Substitutions in a nanobody directed at a GNAT family acetyltransferase

The nanobody covers a stretch of β-strands on a GNAT family acetyltransferase, together with neighboring loops and the edge of a helix. This surface mixes nonpolar side chains with polar and charged groups. All structures and binding outcomes described here are computational predictions, and none comes from an assay.

Target sequence: MEIKEEKSRLVLLNAEEEIGEMTWSDAGPDIMIIDHTFVDPAYRGQKLAEKLVSTGVEIARRDGKKVIPLCPYAKKEFERKPEYQDVLRK

Starting nanobody sequence: QVQLVESGGGLVQAGGSLRLSCAASGSISSIKVSGWYRQAPGKERELVAAISNKDGSEYYADSVKGRFTISRDNAKNTVYLQMNSLKPEDTAVYYCAAFDVKAGKIYWGQGTQVTVSS

Predicted starting complex, target first:
């Protein structure tokens, strides 16, 4: 399975099939709002939504941005992962 | 195109309350997040609250947590900011914002002044 970066979007692919995504809104030059995280229910139980959020955190680090984890899944991940706190927008 | 119109600003004493409204019109189907920014004189515009148009999840800046509440009326396409326990440092022009994920841009209202006197 593969994650590809598009403008303000991560696409989760199983071969050529899109099975999930994560989107964010740019809320100024240094803030990303993660507003949507989705994985096709048929593919649940493989930590794929977790991988989407971790990839988003890597993008925030790369681009010098802070993250507002607005969507419920991302919010929970940021609450339970101390390693994401360097990019959390307070 | 999206048009945002704020209302509800004014002069209020410290400890008081105001409720801001932001009515949205136009091509609003692609707006996934709405928010309120504020800009005090000599300072940069800062995001103080945001709400998901999909599921109502809320974000608050630390400076306003527990005092401000963002909400949305989907039928009226209107976003509100209830501001309680106001402090002089809340004095600013407040701007409604709508985040268009597909267009990759932020739509802004004209702003409404909030002045909190001590």
């Amino acid at each position: 399975m593969e994650i590809k970066e598009e403008k303000s979007r991560l696409v989760l692919l199983n071969a050529e099939e899109e099975i999930g995504e994560m989107t964010w809104s740019d809320a100024g030059p240094d803030i990303m709002i993660i507003d949507h995280t989705f994985v096709d229910p048929a593919y649940r139980g493989q930590k794929l939504a977790e991988k989407l959020v971790s990839t988003g955190v890597e993008i925030a680090r790369r681009d010098g941005k802070k993250v507002i984890p607005l969507c419920p899944y991302a919010k929970k991940e940021f609450e339970r992962k101390p390693e994401y706190q360097d990019v959390l927008r307070k | 195109q999206v048009q945002l119109v704020e209302s509800g600003g004014g002069l209020v004493q410290a400890g008081g309350s105001l409720r801001l409204s932001c009515a949205a019109s136009g091509s609003i189907s692609s707006i996934k997040v709405s928010g309120w920014y504020r800009q005090a004189p000599g300072k940069e515009r800062e995001l103080v609250a945001a709400i998901s148009n999909k599921d109502g999840s809320e974000y608050y800046a630390d400076s306003v947590k527990g005092r401000f509440t963002i909400s949305r009326d989907n039928a009226k396409n209107t976003v509100y900011l209830q501001m309680n326990s106001l402090k002089p440092e809340d004095t600013a022009v407040y701007y409604c914002a709508a985040f268009d994920v597909k267009a990759g841009k932020i739509y802004w209202g004209q702003g409404t002044q909030v002045t909190v006197s001590s």

Residues are numbered sequentially along each chain, not by an antibody convention. Each mutant is built on and compared with the baseline, the best design up to that point.

As a result of F99D, much predicted affinity is lost. The binder's Phe99, in CDR3, lies against target Ser25, Ala27 and Ile33. Aspartate hydrogen-bonds to Ser25 and the Asp26 backbone but gives up Ala27 and Ile33, and the backbone of binder Glu58 loses its bond to target Lys75. The new polar contacts apparently cannot replace the nonpolar ones.

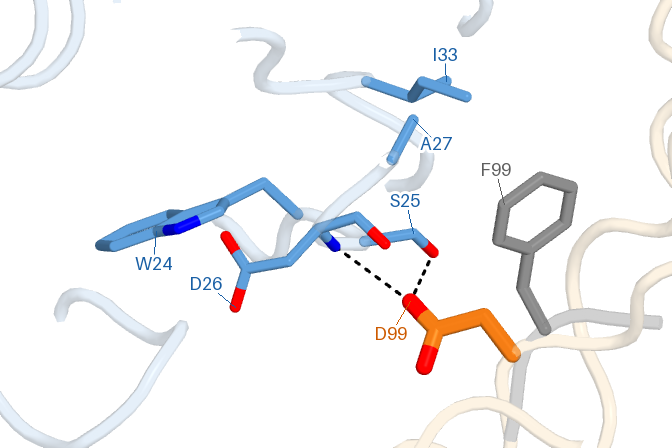
F99D near target Ser25, Asp26, Ala27 and Ile33, with the old side chain gray, the new one orange and target residues blue. In every panel, a dashed line is a polar contact in that particular model; some don't hold up in repeat predictions, and the text doesn't count them.

Within CDR2, the K54Y change decreases predicted affinity. The binder's Lys54 hydrogen-bonds to target His36, whereas tyrosine only rests against it. The loss of that bond is a plausible cause.

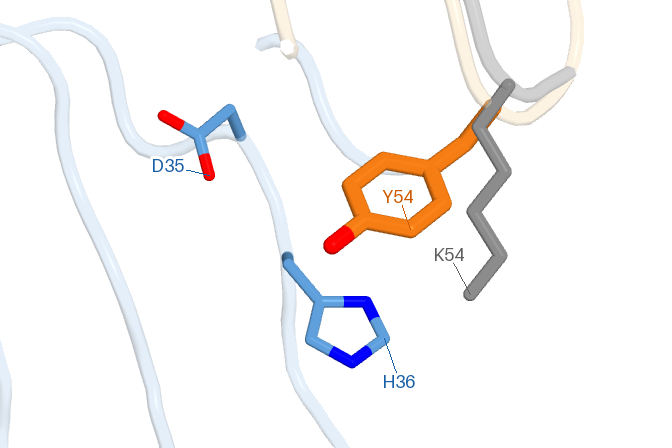
K54Y beside target Asp35 and His36.

For the V101S mutant, computed affinity improves. The binder's Val101, in CDR3, only grazes target Trp24, Ser25 and Asp35, and serine keeps just a faint touch on Ser25. These contacts do not explain the gain, though a small polar residue may suit the polar surroundings. V101S joins the baseline.

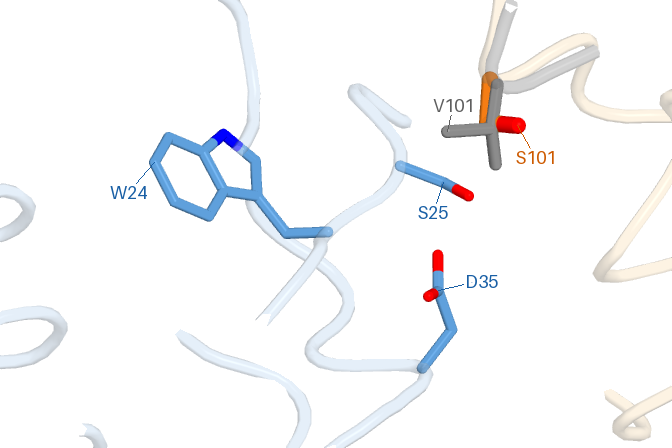
V101S near target Trp24, Ser25 and Asp35.

K54Y/F99D greatly impairs predicted binding. Binder Tyr54 again forms no hydrogen bond to target His36, and binder Asp99, though bonded to target Ser25, now sits near the like charge of target Asp35. The binder also loses its Val33 contact with target Ile33 and its hydrogen bonds to the Ala27 backbone and Lys75. The result agrees with both earlier single substitutions.

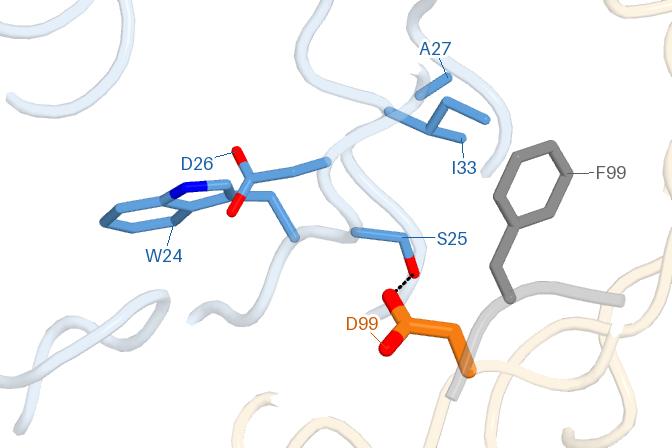
F99D, from the K54Y/F99D mutant, near target Ser25, Ala27 and Ile33.

With K32H/S52W, a large share of modelled affinity is lost. In the baseline, binder Lys32 in CDR1 hydrogen-bonds to target Thr23 and contacts Asp35, while binder Ser52 in CDR2 lies against target Leu70. The mutant cannot be placed reliably, so its contacts are unknown. Tryptophan may be too bulky here, but the two effects cannot be separated.

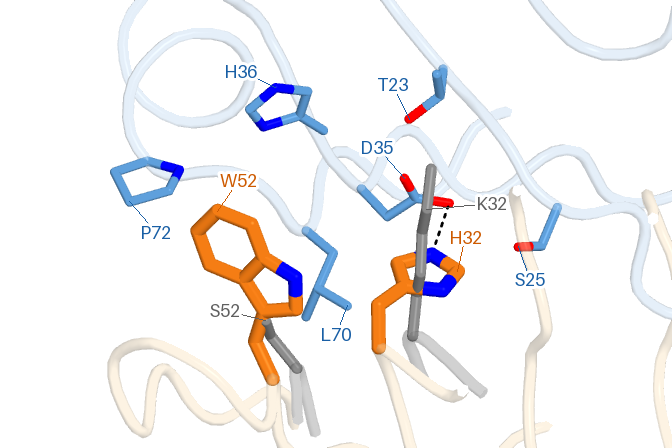
K32H/S52W with target Thr23, Asp35, His36 and Leu70.

The S57T/Y59L change in CDR2 sharply decreases predicted affinity. In the baseline, binder Ser57 contacts target Leu70, while binder Tyr59 leans on target Ile68 and hydrogen-bonds to the Lys90 backbone. The mutant's binding geometry is uncertain. Leucine's side chain cannot form that bond, which may contribute.

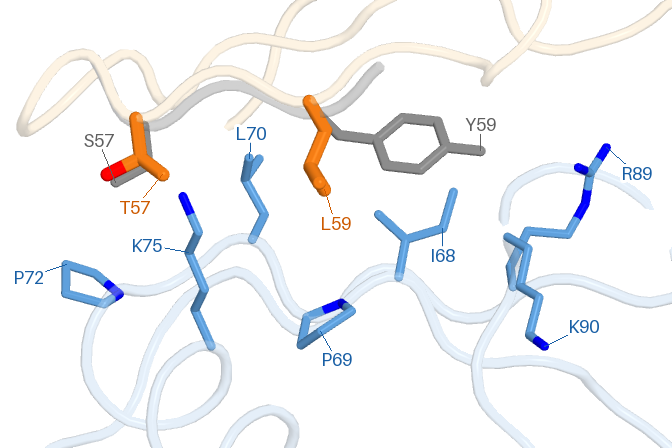
S57T/Y59L with target Ile68, Leu70 and Lys90.

For S57P/Y59G, computed affinity declines steeply. Binder Pro57 still meets target Leu70, but Gly59 only skims Ile68 and Leu70 and lacks the bond to Lys90. The backbone of binder Leu47 gains a hydrogen bond to target Arg89, while binder Ser52, Lys54 and Glu58 lose their hold on Leu70, His36 and Lys75, respectively. Both the missing ring and an altered CDR2 shape could be responsible.

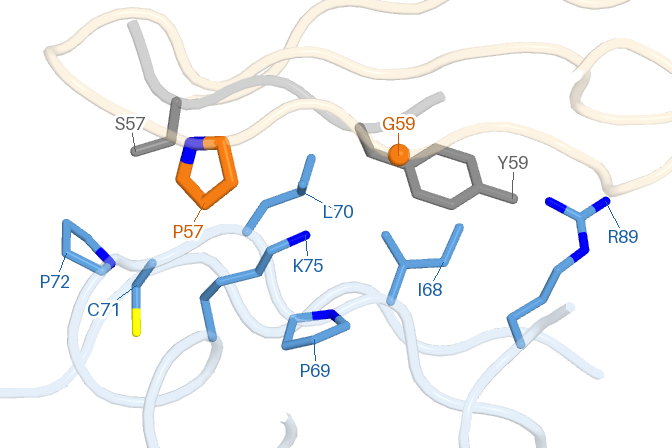
S57P/Y59G near target Ile68, Leu70, Lys75 and Arg89.

I51F/I106T impairs predicted binding. Binder position 51, in CDR2, has only marginal contact with target Leu70 as either residue. In CDR3, Ile106 rests on target Ala27, whereas threonine merely brushes Asp26. That lost nonpolar contact is the visible difference, although phenylalanine could also disturb the binder internally.

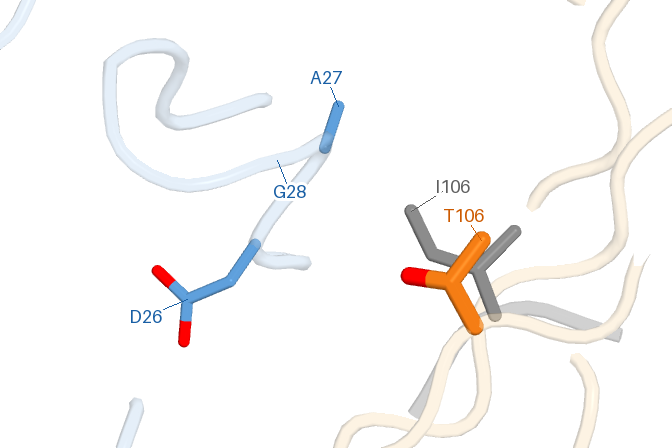
I106T near target Asp26, Ala27 and Gly28.

As a result of S57G, predicted affinity is lost. Without a side chain, binder position 57 scarcely reaches target Leu70, and binder Lys54 no longer bonds to target His36. Glycine probably covers too little of this surface and may loosen the loop.

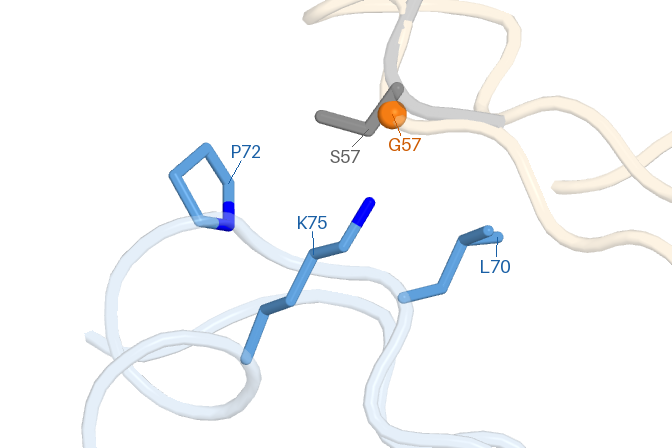
S57G near target Leu70, Pro72 and Lys75.

The K32N/F99R change greatly decreases modelled affinity, and no dependable arrangement of the complex emerges. It removes the binder's lysine beside target Thr23 and Asp35 and puts a charge where phenylalanine covered target Ala27 and Ile33. Either could be costly.

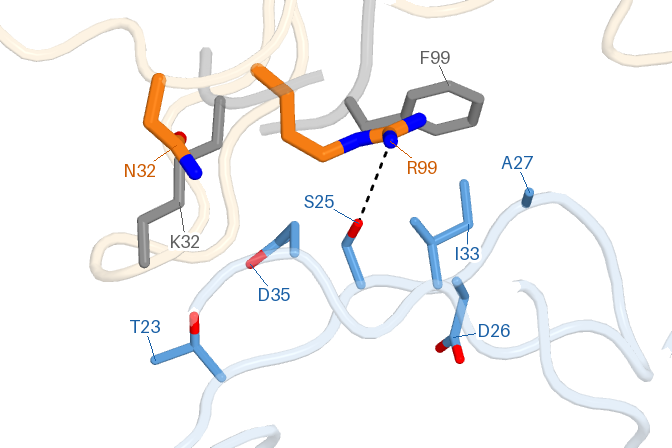
K32N/F99R with target Thr23, Ser25, Ala27, Ile33 and Asp35.

For F99T, predicted affinity declines markedly. Like aspartate, threonine hydrogen-bonds to target Ser25 but leaves Ala27 and Ile33, and the binder's framework Tyr37 loses its bond to the Ala27 backbone. Since threonine is neutral, charge alone seems not to be the problem at this position, which probably needs a larger nonpolar side chain.

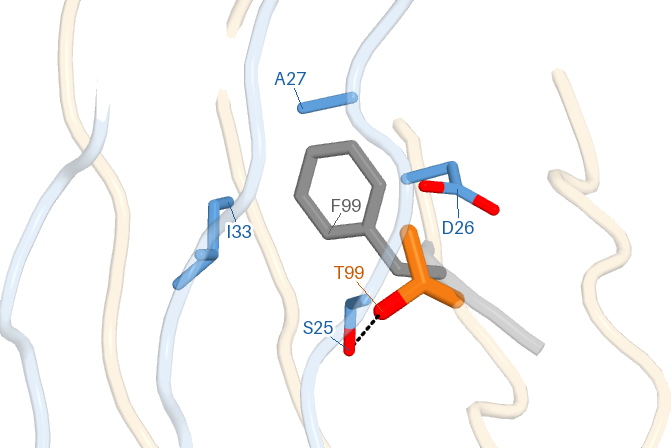
F99T near target Ser25, Ala27 and Ile33.

A50G/D55E, in CDR2, weakens computed binding. Binder position 50 remains at the fringe of target Leu70, and Glu55 contacts target Pro72 as aspartate did. Binder Lys54 loses its bond to target His36, perhaps through a shift in the loop, but the contacts do not show which substitution is responsible.

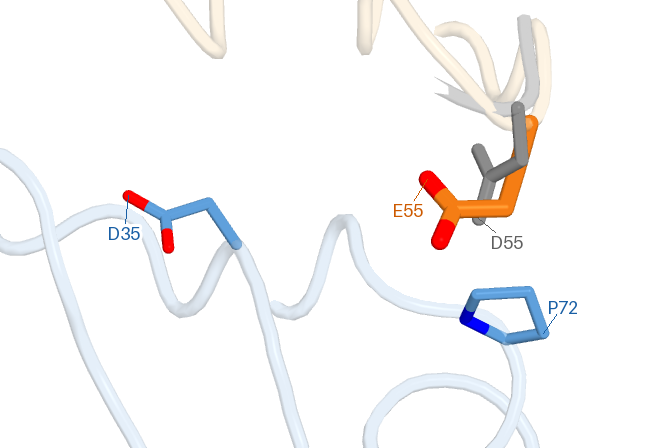
D55E near target Asp35 and Pro72.

With K32W/F99S, much predicted affinity is lost. Binder Trp32 lies against target Thr23 and His36 without the lysine's hydrogen bond or Asp35 contact, and binder Ser99 hardly reaches target Ser25 and Asp26. Binder Ser101 gains a bond to Ser25 and Ile106 meets Asp26, but binder Lys54, Glu58 and Asp62 let go of target His36, Lys75 and Lys90. The outcome fits the other polar replacements of Phe99, although Trp32 may share the cost.

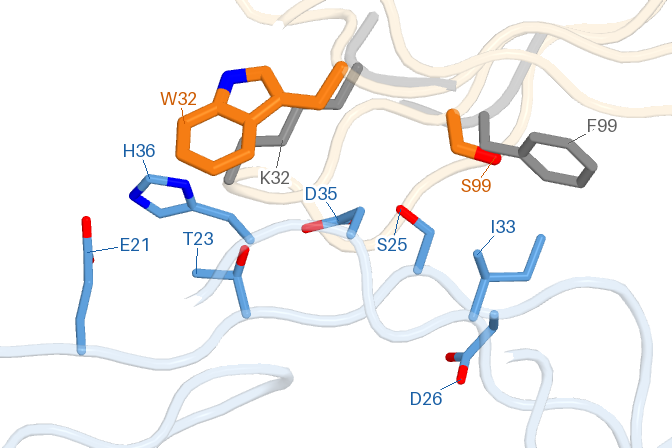
K32W/F99S near target Thr23, Ser25, Asp35 and His36.

The K32Q/S57P change decreases predicted affinity. Binder Gln32 stays against target Asp35 but lacks both the positive charge and the bond to Thr23, while Pro57 touches target Leu70 and Lys75. Binder Tyr59 gains contact with target Arg89, and Ser101 bonds to Asp35. As in the earlier proline mutant, binder Ser52, Lys54 and Glu58 lose their contacts, which suggests that proline reshapes CDR2.

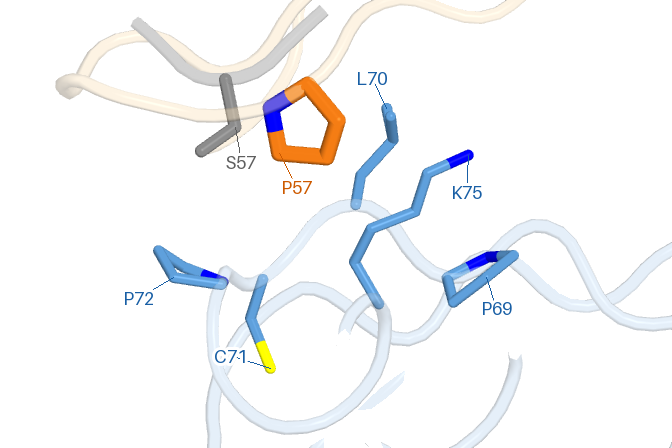
S57P near target Leu70, Pro72 and Lys75.

For S52N/D55Y, computed affinity improves. Binder Asn52 keeps the serine's contact with target Leu70 and adds hydrogen bonds to the backbones of target Asp35 and Leu70. Where aspartate met only target Pro72, Tyr55 lies across Cys71 and Pro72 and hydrogen-bonds to His36, which binder Lys54 releases. Binder Tyr59 also reaches target Arg89. The added bonds and the ring's nonpolar coverage could both contribute, and both substitutions enter the baseline.

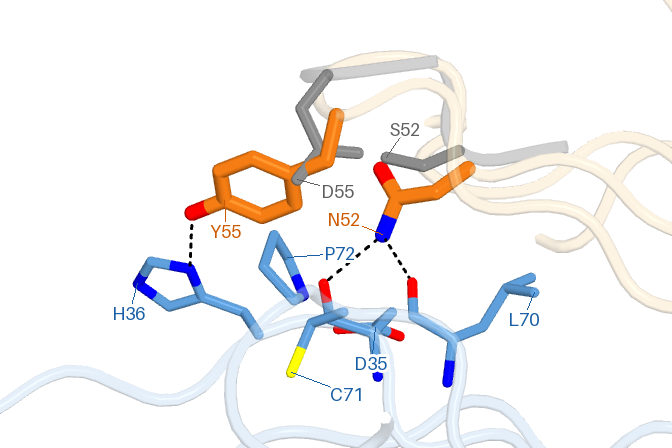
S52N/D55Y among target Asp35, His36, Leu70, Cys71 and Pro72.

S57V/F99L strengthens predicted binding. Binder Val57 extends the serine's contact with target Leu70 to Cys71, Pro72 and Lys75. Binder Leu99 gives up target Ile33 but, unlike the aspartate, threonine and serine replacements, still covers Ala27 as well as Ser25. The bond from binder Glu58 to Lys75 disappears. Valine's wider contact may drive the gain while leucine is tolerated, but neither is examined alone. Both are retained.

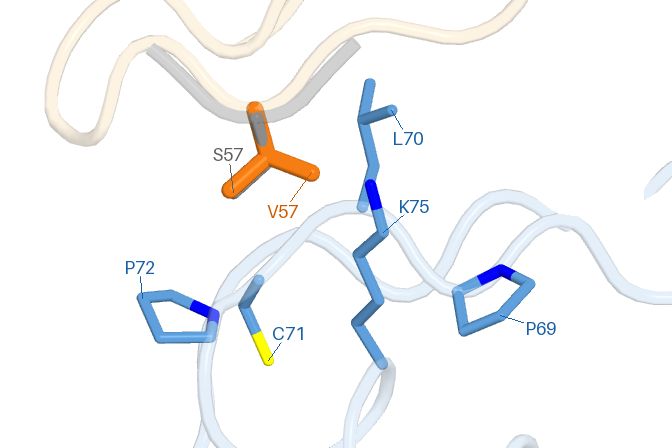
S57V against target Leu70, Cys71, Pro72 and Lys75.

The best design overall is S52N/D55Y/S57V/F99L/V101S. It is predicted to bind far better than the starting nanobody, and its interface is modelled with confidence.

Final sequence: QVQLVESGGGLVQAGGSLRLSCAASGSISSIKVSGWYRQAPGKERELVAAINNKYGVEYYADSVKGRFTISRDNAKNTVYLQMNSLKPEDTAVYYCAALDSKAGKIYWGQGTQVTVSS

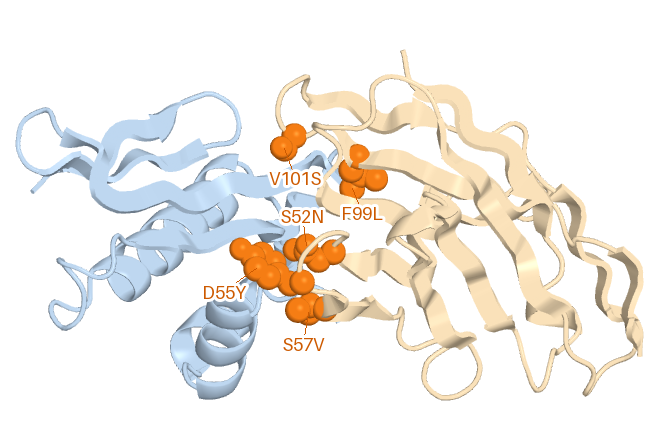
The whole final complex, with the target pale blue, the binder pale orange and side chains that differ from the start as orange spheres.

The predictions favor a binder that covers target Leu70, Cys71 and Pro72 with nonpolar surface while anchoring to nearby polar groups. In CDR2, this means a compact nonpolar valine at 57, an asparagine at 52 that bonds to exposed backbone, and a tyrosine at 55 that reaches target His36. Binder Tyr59 supplies a ring against target Ile68 and a bond to the Lys90 backbone. In CDR1, lysine at 32 bonds to target Thr23 and forms a salt bridge with Asp35 in the final model. Near target Ser25 and Ala27, the predictions favor phenylalanine or leucine at binder position 99 and a small serine at 101, with Tyr37 and Ile106 kept against Ala27.

They disfavor polar or charged residues at binder position 99, glycine at 57, and giving up the hydrogen bond to target His36 without a replacement. Proline at 57, tryptophan at 52 and replacements of binder Lys32, Tyr59 or Ile106 also appear unfavorable, though that evidence comes only from double mutants.